Target, a HEPN domain-containing protein from Archaea: MNERIKRPDTKNALSIVNAAERELNYTLKLPVNEESAFNVIRNIYECFRMLGDARLVSKGINSQDHIEQIKELETIQVKTDRPIKLINALRRIRHNINYYGYIPSKAEAEDAISIAKACFSPILESIREEMK

Starting design, a 71-residue minibinder: MAKYFDDDGKLRPLTPEQRREFIRDFNRANAILRARGITQATVLVAMDGLDDDDDQLALAIFILAERVERQ

Here is the predicted structure of the unmutated complex.
């Protein structure tokens, strides 16, 4: 009840999905090293968060809760090359970066890229199909 | 650990100086684990089914690092 409930907004949700896709495509072109790892991980996480947000918007739910947005993706039943639950691992790493001052490694950024390559497109397409 | 976390495993409110100290200590703990092949991603995957309590994970990292370092 404390979530802000609005009318489902499929047009806005699709706009968010398209923006997330564009942002991920850009992020995957960035150099990956110890200095960039922080930004690469945060950008990839944000792209997934936007997909979850878009799905909630399509249902008329306006949530500012990152946990709720990420958990929304975990309910999608679609085949992915790596487990969808790993997206919540991205949320935890991003939390550590922003609130615990964690300095991630290049290897952790490479793993985030692997998760994105395995999970993003199947989830994105599932969400697009829901809104047709 | 008691310096940063209460008896329930929640992160205490920290002064700016305590926060700088926390950040240094947290990254040191992670470095200790990483040197032994233990990353947060590895821990999170192995701990499948844990709730979303980020403070509890941070506390667990400190405890594990202290224990591994004593060996």
């Amino acid at each position: 009840m404390n979530e802000r409930i609005k009318r489902p907004d499929t047009k806005n949700a699709l706009s968010i999905v398209n923006a997330a896709e564009r942002e991920l495509n850009y992020t995957l072109k960035l150099p990956v090293n110890e200095e960039s790892a922080f930004n690469v991980i945060r950008n990839i996480y944000e792209c997934f968060r936007m997909l979850g947000d878009a799905r909630l918007v399509s249902k008329g739910i306006n949530s500012q809760d990152h946990i709720e947005q990420i958990k929304e993706l975990e309910t999608i039943q679609v085949k992915t090359d790596r487990p969808i639950k790993l997206i919540n691992a991205l949320r935890r790493i991003r939390h550590n970066i922003n609130y615990y001052g964690y300095i991630p490694s290049k290897a952790e950024a490479e793993d985030a890229i692997s998760i994105a390559k395995a999970c993003f497109s199947p989830i994105l397409e599932s969400i697009r199909e829901e809104m047709k | 650990m008691a310096k940063y976390f209460d008896d329930d495993g929640k992160l205490r409110p920290l002064t700016p100086e305590q926060r700088r100290e926390f950040i240094r200590d947290f990254n040191r703990a992670n470095a200790i684990l990483r040197a032994r092949g233990i990353t947060q991603a590895t821990v999170l995957v192995a701990m499948d089914g844990l709730d979303d309590d980020d403070d509890q994970l941070a506390l667990a990292i400190f405890i594990l690092a202290e224990r591994v370092e004593r060996q």

The site centered on a helical stretch of the target from K85 to Y100, the following loop, and nearby E108. Binder helix 1 lay against target Y100, G101, Y102 and I103. Helix 2 met target A89, R92 and N96, while an acidic loop and the start of helix 3 faced target R91, R92 and Y100. All structures and binding outcomes here were computed, not measured. Every substitution was made in the binder.

Taken alone, V45->L was predicted to bind the target less tightly than the starting design. In helix 2, V45 had only grazed target L86, and the leucine mutant gave no reliable bound structure. There may have been little room for a longer side chain. The starting design remained the current lead.

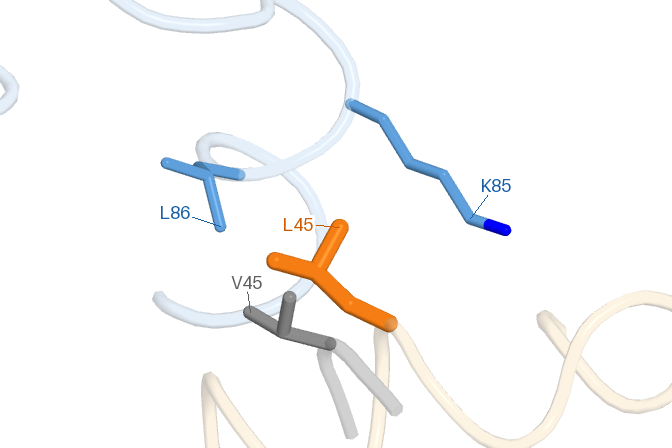
V45->L beside target K85 and L86, with the old side chain in gray, the new one in orange and target residues in blue. Throughout, dashed lines are the polar contacts of just the one model drawn; the text follows the consensus of the predictions, so the two can differ.

The D53->T mutant looked like an improvement in the predictions and became the current lead. Both side chains at this loop position merely brushed target R92. Next door, binder D52 gained a backbone hydrogen bond to R92 and lost its hydrogen bond to target N88, so the benefit may have come from how the loop settled.

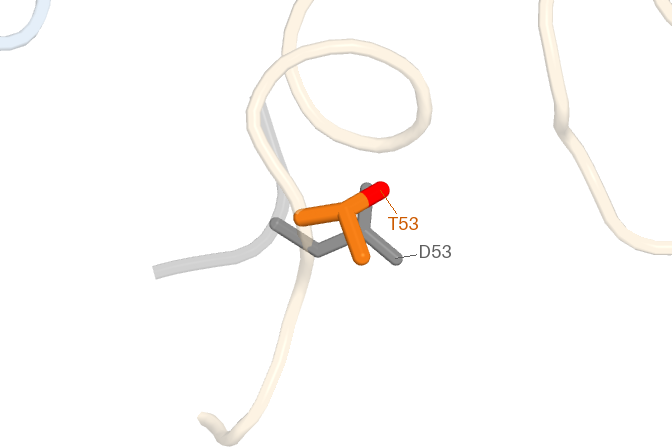
D53->T, with no target residue near enough to be drawn.

Entry for Q40->K: a predicted regression from the current lead. Like glutamine, lysine in helix 2 hydrogen-bonded to target N96 and rested against Y102. However, it brought a charge near the nonpolar target I93, and binder D52 lost its backbone bond to target R92. Either could have been costly.

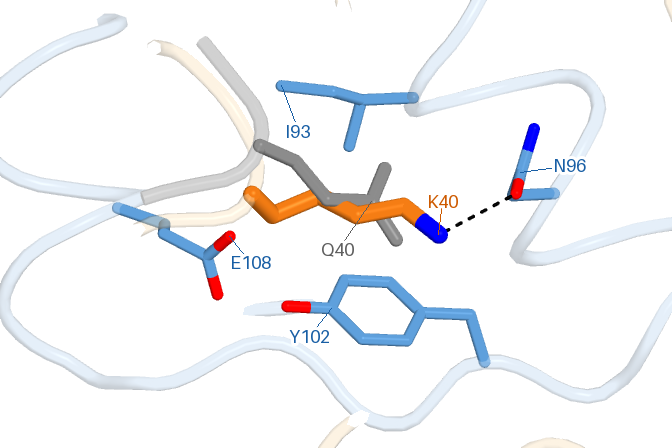
Q40->K among target I93, N96, Y102 and E108.

With A58->W, modelled binding came out far weaker than for the current lead. The alanine methyl in helix 3 had sat against target Y100, and the mutant could not be placed with confidence. An indole was probably too large for such a close approach.

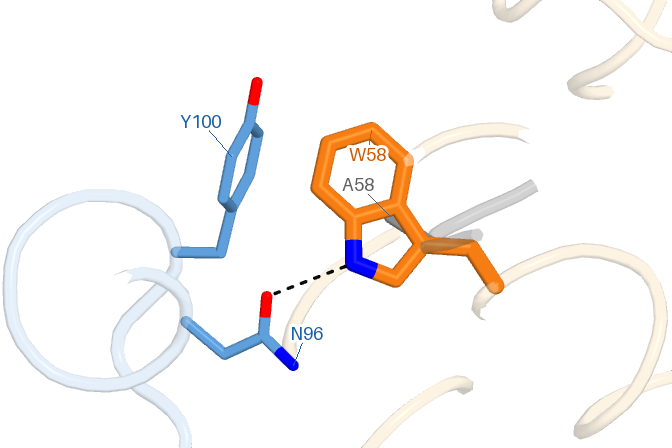
A58->W near target N96 and Y100.

In simulations of the complex, the N27->G mutant bound far less favorably than the current lead. From helix 1, N27 had hydrogen-bonded to the target backbone at G101 and I103 while lying against Y102 and I103. No dependable complex emerged with glycine, which has no side chain to make those bonds and also tends to loosen helices.

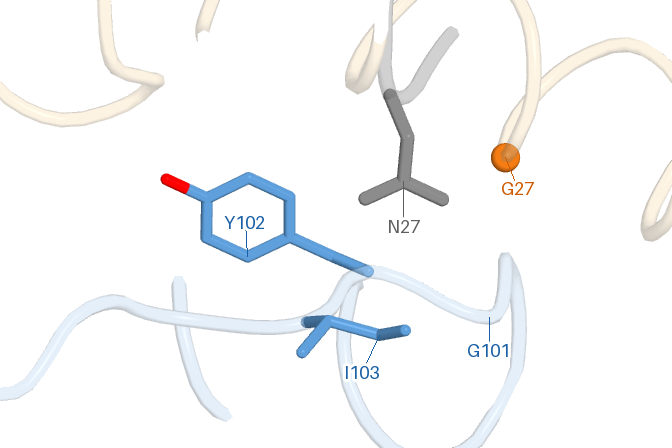
N27->G beside target G101, Y102 and I103.

The binder was next modified through N27->Y, and its predicted affinity fell sharply. Its position on the target became uncertain. Tyrosine has a polar hydroxyl, but on the end of a bulky ring it presumably could not replace a short amide that both donates and accepts hydrogen bonds.

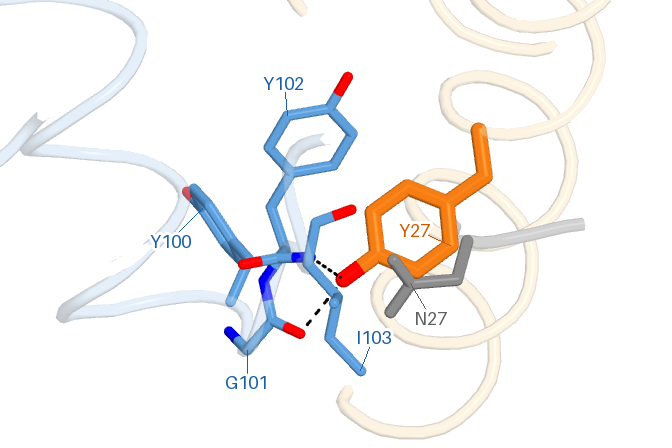
N27->Y with target residues Y100 through I103.

Taken together, F26->W/D55->W were predicted to give much looser binding than the current lead. Binder F26 had nestled among target N96, Y100 and Y102, and binder D55 had hydrogen-bonded to Y100 through both backbone and side chain. The mutant had no trustworthy bound arrangement. Crowding around target Y100 was plausible, though neither substitution could be blamed individually.

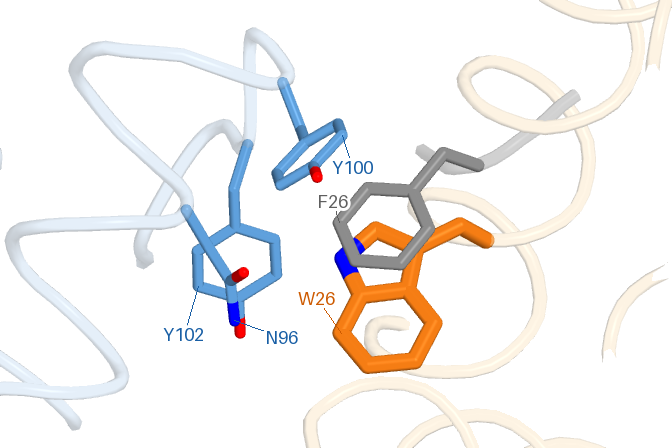
F26->W among target N96, Y100 and Y102.

Honestly, the N27->F mutant looked like a large step backward in the predictions. Phenylalanine could offer none of the asparagine's side-chain bonds to the backbone of target G101 and I103, and again no convincing complex formed. Added hydrophobic surface apparently did not make up for that polar fit.

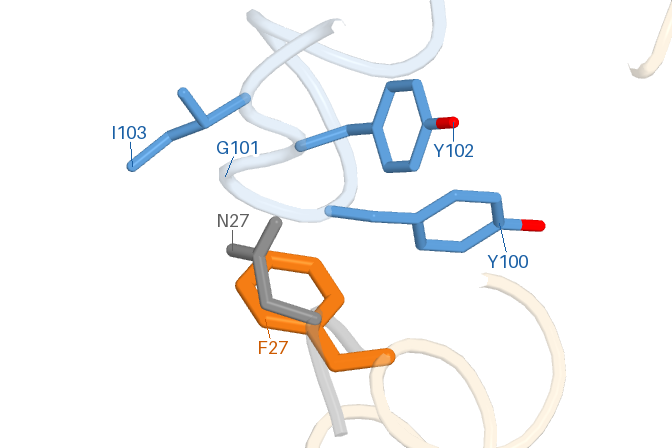
N27->F with target residues Y100 through I103.

Entry for D52->L: a computed improvement on the current lead, and it was carried forward. Leucine gave up the loop's salt bridge to target R92 but kept the backbone hydrogen bond. Binder L44 gained contact with target I93 and binder D54 a hydrogen bond to target H95, while binder R34 lost contact with target S105. Better seating of the neighbors may have outweighed the lost charge pair.

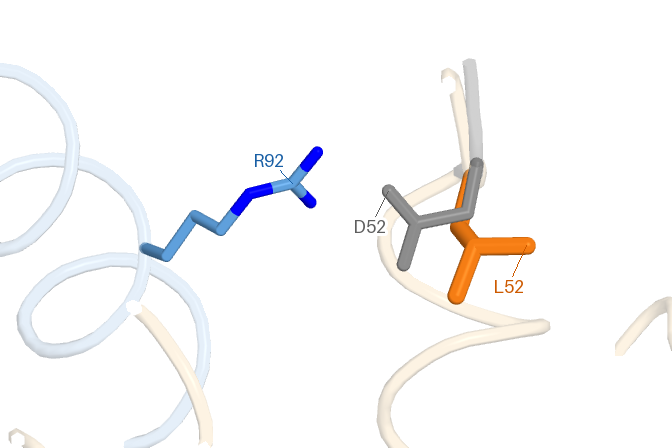
D52->L beside target R92.

With N27->H/A58->Y, predicted binding came out far weaker than for the current lead. No reliable structure showed what replaced the asparagine's bonds to the target loop or the alanine's fit against target Y100. Both positions had already fared badly with other rings, so either substitution might have been enough.

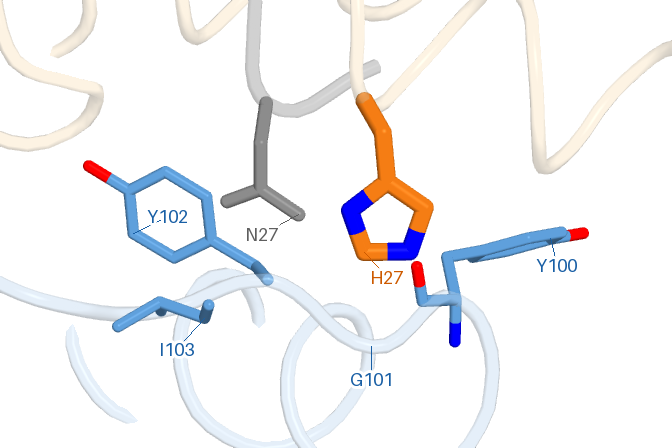
N27->H with target residues Y100 through I103.

In the modelled complex, the A41->R mutant bound about as favorably as the current lead and was not kept. Alanine in helix 2 had scarcely reached target D111. Arginine formed a salt bridge with it and leaned on target L86, but also approached the positive target R82. Attraction and repulsion may have cancelled.

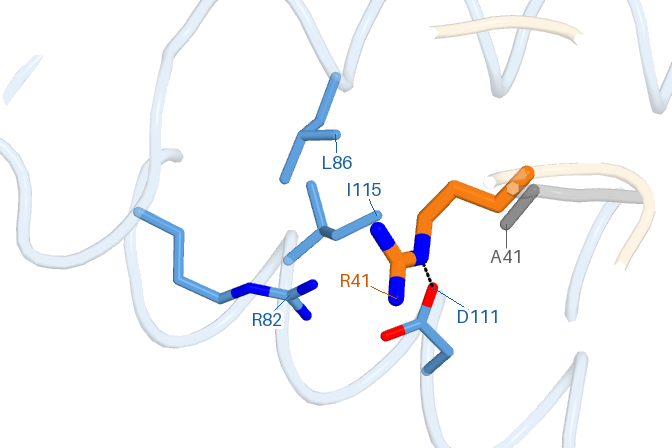
A41->R among target R82, L86, D111 and I115.

When the binder was modified through G49->D, its expected affinity held steady. Neither residue at this loop position made lasting contact with the target, so the new charge seemed to have no partner. Glycine stayed.

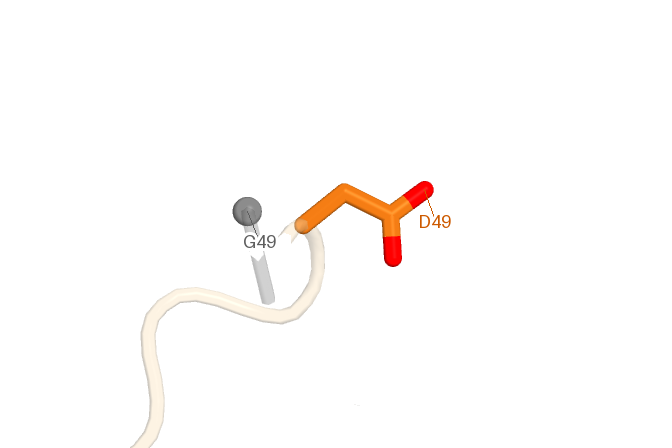
G49->D, with no target residue close enough to appear.

Taken alone, L57->S was predicted to bind more tightly than the current lead, which it replaced. Serine in helix 3 still lay against target R92, as leucine had. Elsewhere, binder Q40 met target I93, binder V45 met target K85, and binder D48 hydrogen-bonded to target N88. A smaller, polar neighbor for the arginine may have let helix 2 settle closer.

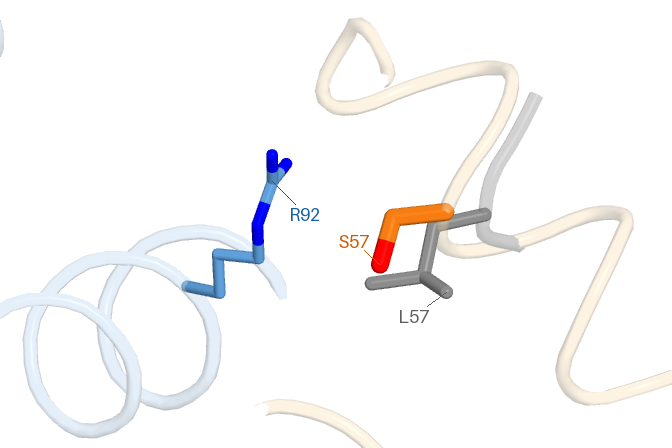
L57->S beside target R92.

The Q40->I/A41->I mutant looked like a step forward in the models and became the current lead. Position 40 lost its hydrogen bond to target N96, kept its contacts with I93 and Y102, and added one with E108. Position 41 went from skimming the target to resting on I93, while binder V45 lost contact with target K85. This patch appeared to suit branched hydrophobic side chains, but the credit could not be divided between the substitutions.

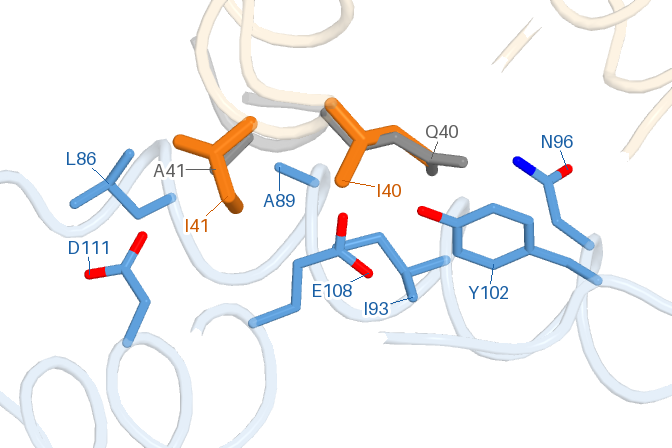
Q40->I/A41->I facing target residues including A89, I93, N96, Y102 and E108.

Entry for I23->P: essentially no predicted change from the current lead. Isoleucine had lain against target G101, whereas proline only skimmed G101 and Y100. Binder L11 also lost contact with target Y100, and binder R19 its bond to the backbone of target Y99. The contacts did not explain why these losses, and a proline in helix 1, cost so little. I23 was retained.

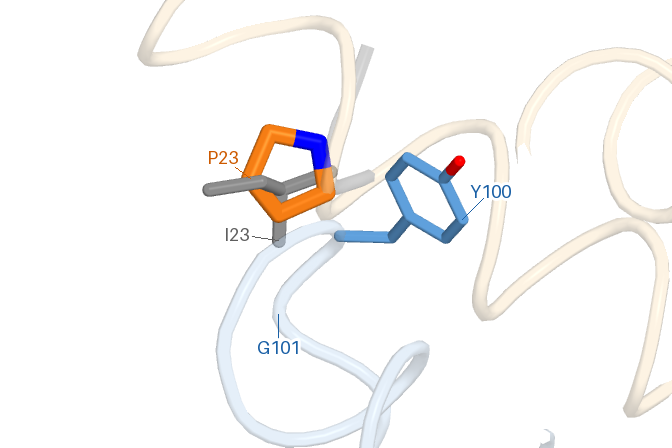
I23->P near target Y100 and G101.

With D48->E, computed binding came out about equal to that of the current lead. By this point the loop aspartate touched target K85 and N88 only lightly. The longer glutamate hydrogen-bonded to N88 but came near the negative target E74, possibly offsetting the gain. D48 stayed.

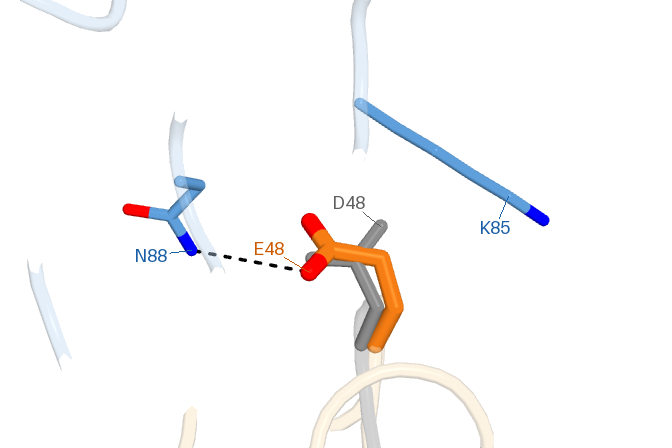
D48->E near target K85 and N88.

In simulations of the complex, the D54->L mutant bound far less favorably than the current lead. From helix 3, the aspartate had formed salt bridges with target R91 and R92 and a hydrogen bond with H95. Leucine lost these, although it still touched H95 and kept the backbone bond to target Y100. Binder L52 also lost its backbone bond to target R92, and a new bond from binder S57 to that arginine evidently did not compensate. This basic patch seemed to need the carboxylate.

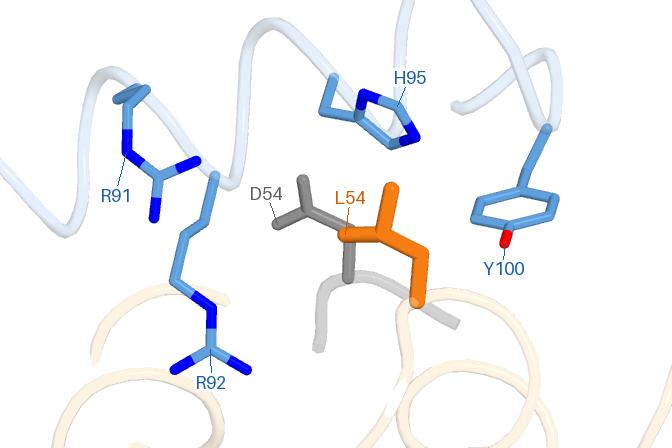
D54->L among target R91, R92, H95 and Y100.

The binder was modified through L52->D, and its predicted affinity fell. Restoring aspartate recovered the salt bridge to target R92 but lost the backbone bond to it. Among other shifts, binder D54 lost its hydrogen bond to target H95. The result agreed with the earlier comparison at this position, and leucine was kept.

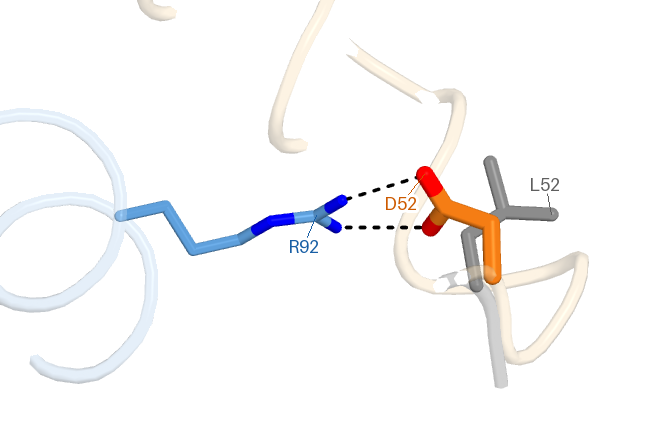
L52->D beside target R92.

The top-ranked design carried Q40->I/A41->I/D52->L/D53->T/L57->S. It was predicted to bind far better than the starting design, with a confidently modelled interface.

Final sequence: MAKYFDDDGKLRPLTPEQRREFIRDFNRANAILRARGITIITVLVAMDGLDLTDDQSALAIFILAERVERQ

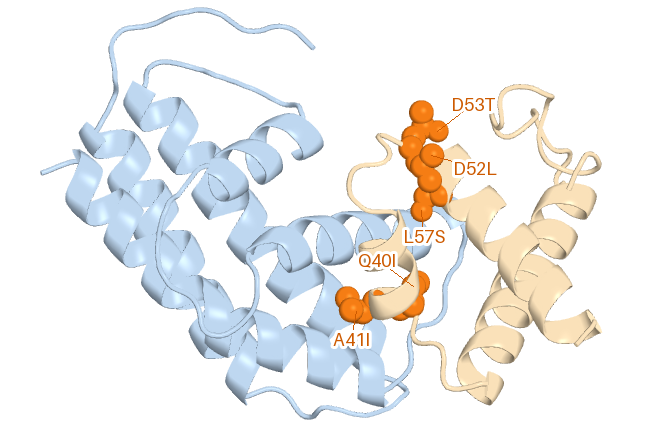
The whole final complex, with the target in pale blue, the binder in pale orange and side chains that differ from the start as orange spheres.

Overall, the predictions favored a binder with two polar anchors: a short amide at position 27 for the backbone of target G101 and I103, and a carboxylate at 54 for target R91, R92 and H95. Around target Y100 and Y102, they favored keeping binder F26, D55 and the small A58, although the first two were only changed together. Along helix 2, they favored hydrophobic contact with target I93, supplied by the binder's I40 and I41 pair alongside L44. Near target R92, they preferred leucine at binder position 52, threonine at 53 and a small serine at 57.

The substitutions to avoid, by the same predictions, were glycine or an aromatic ring at 27, leucine at 54 or 45, lysine at 40, and large rings crowding target Y100. The changes tried at 23, 48 and 49 made little difference. Opposite charge alone did not ensure better predicted binding: a salt bridge from binder position 41 brought no net gain, and position 52 did better without one.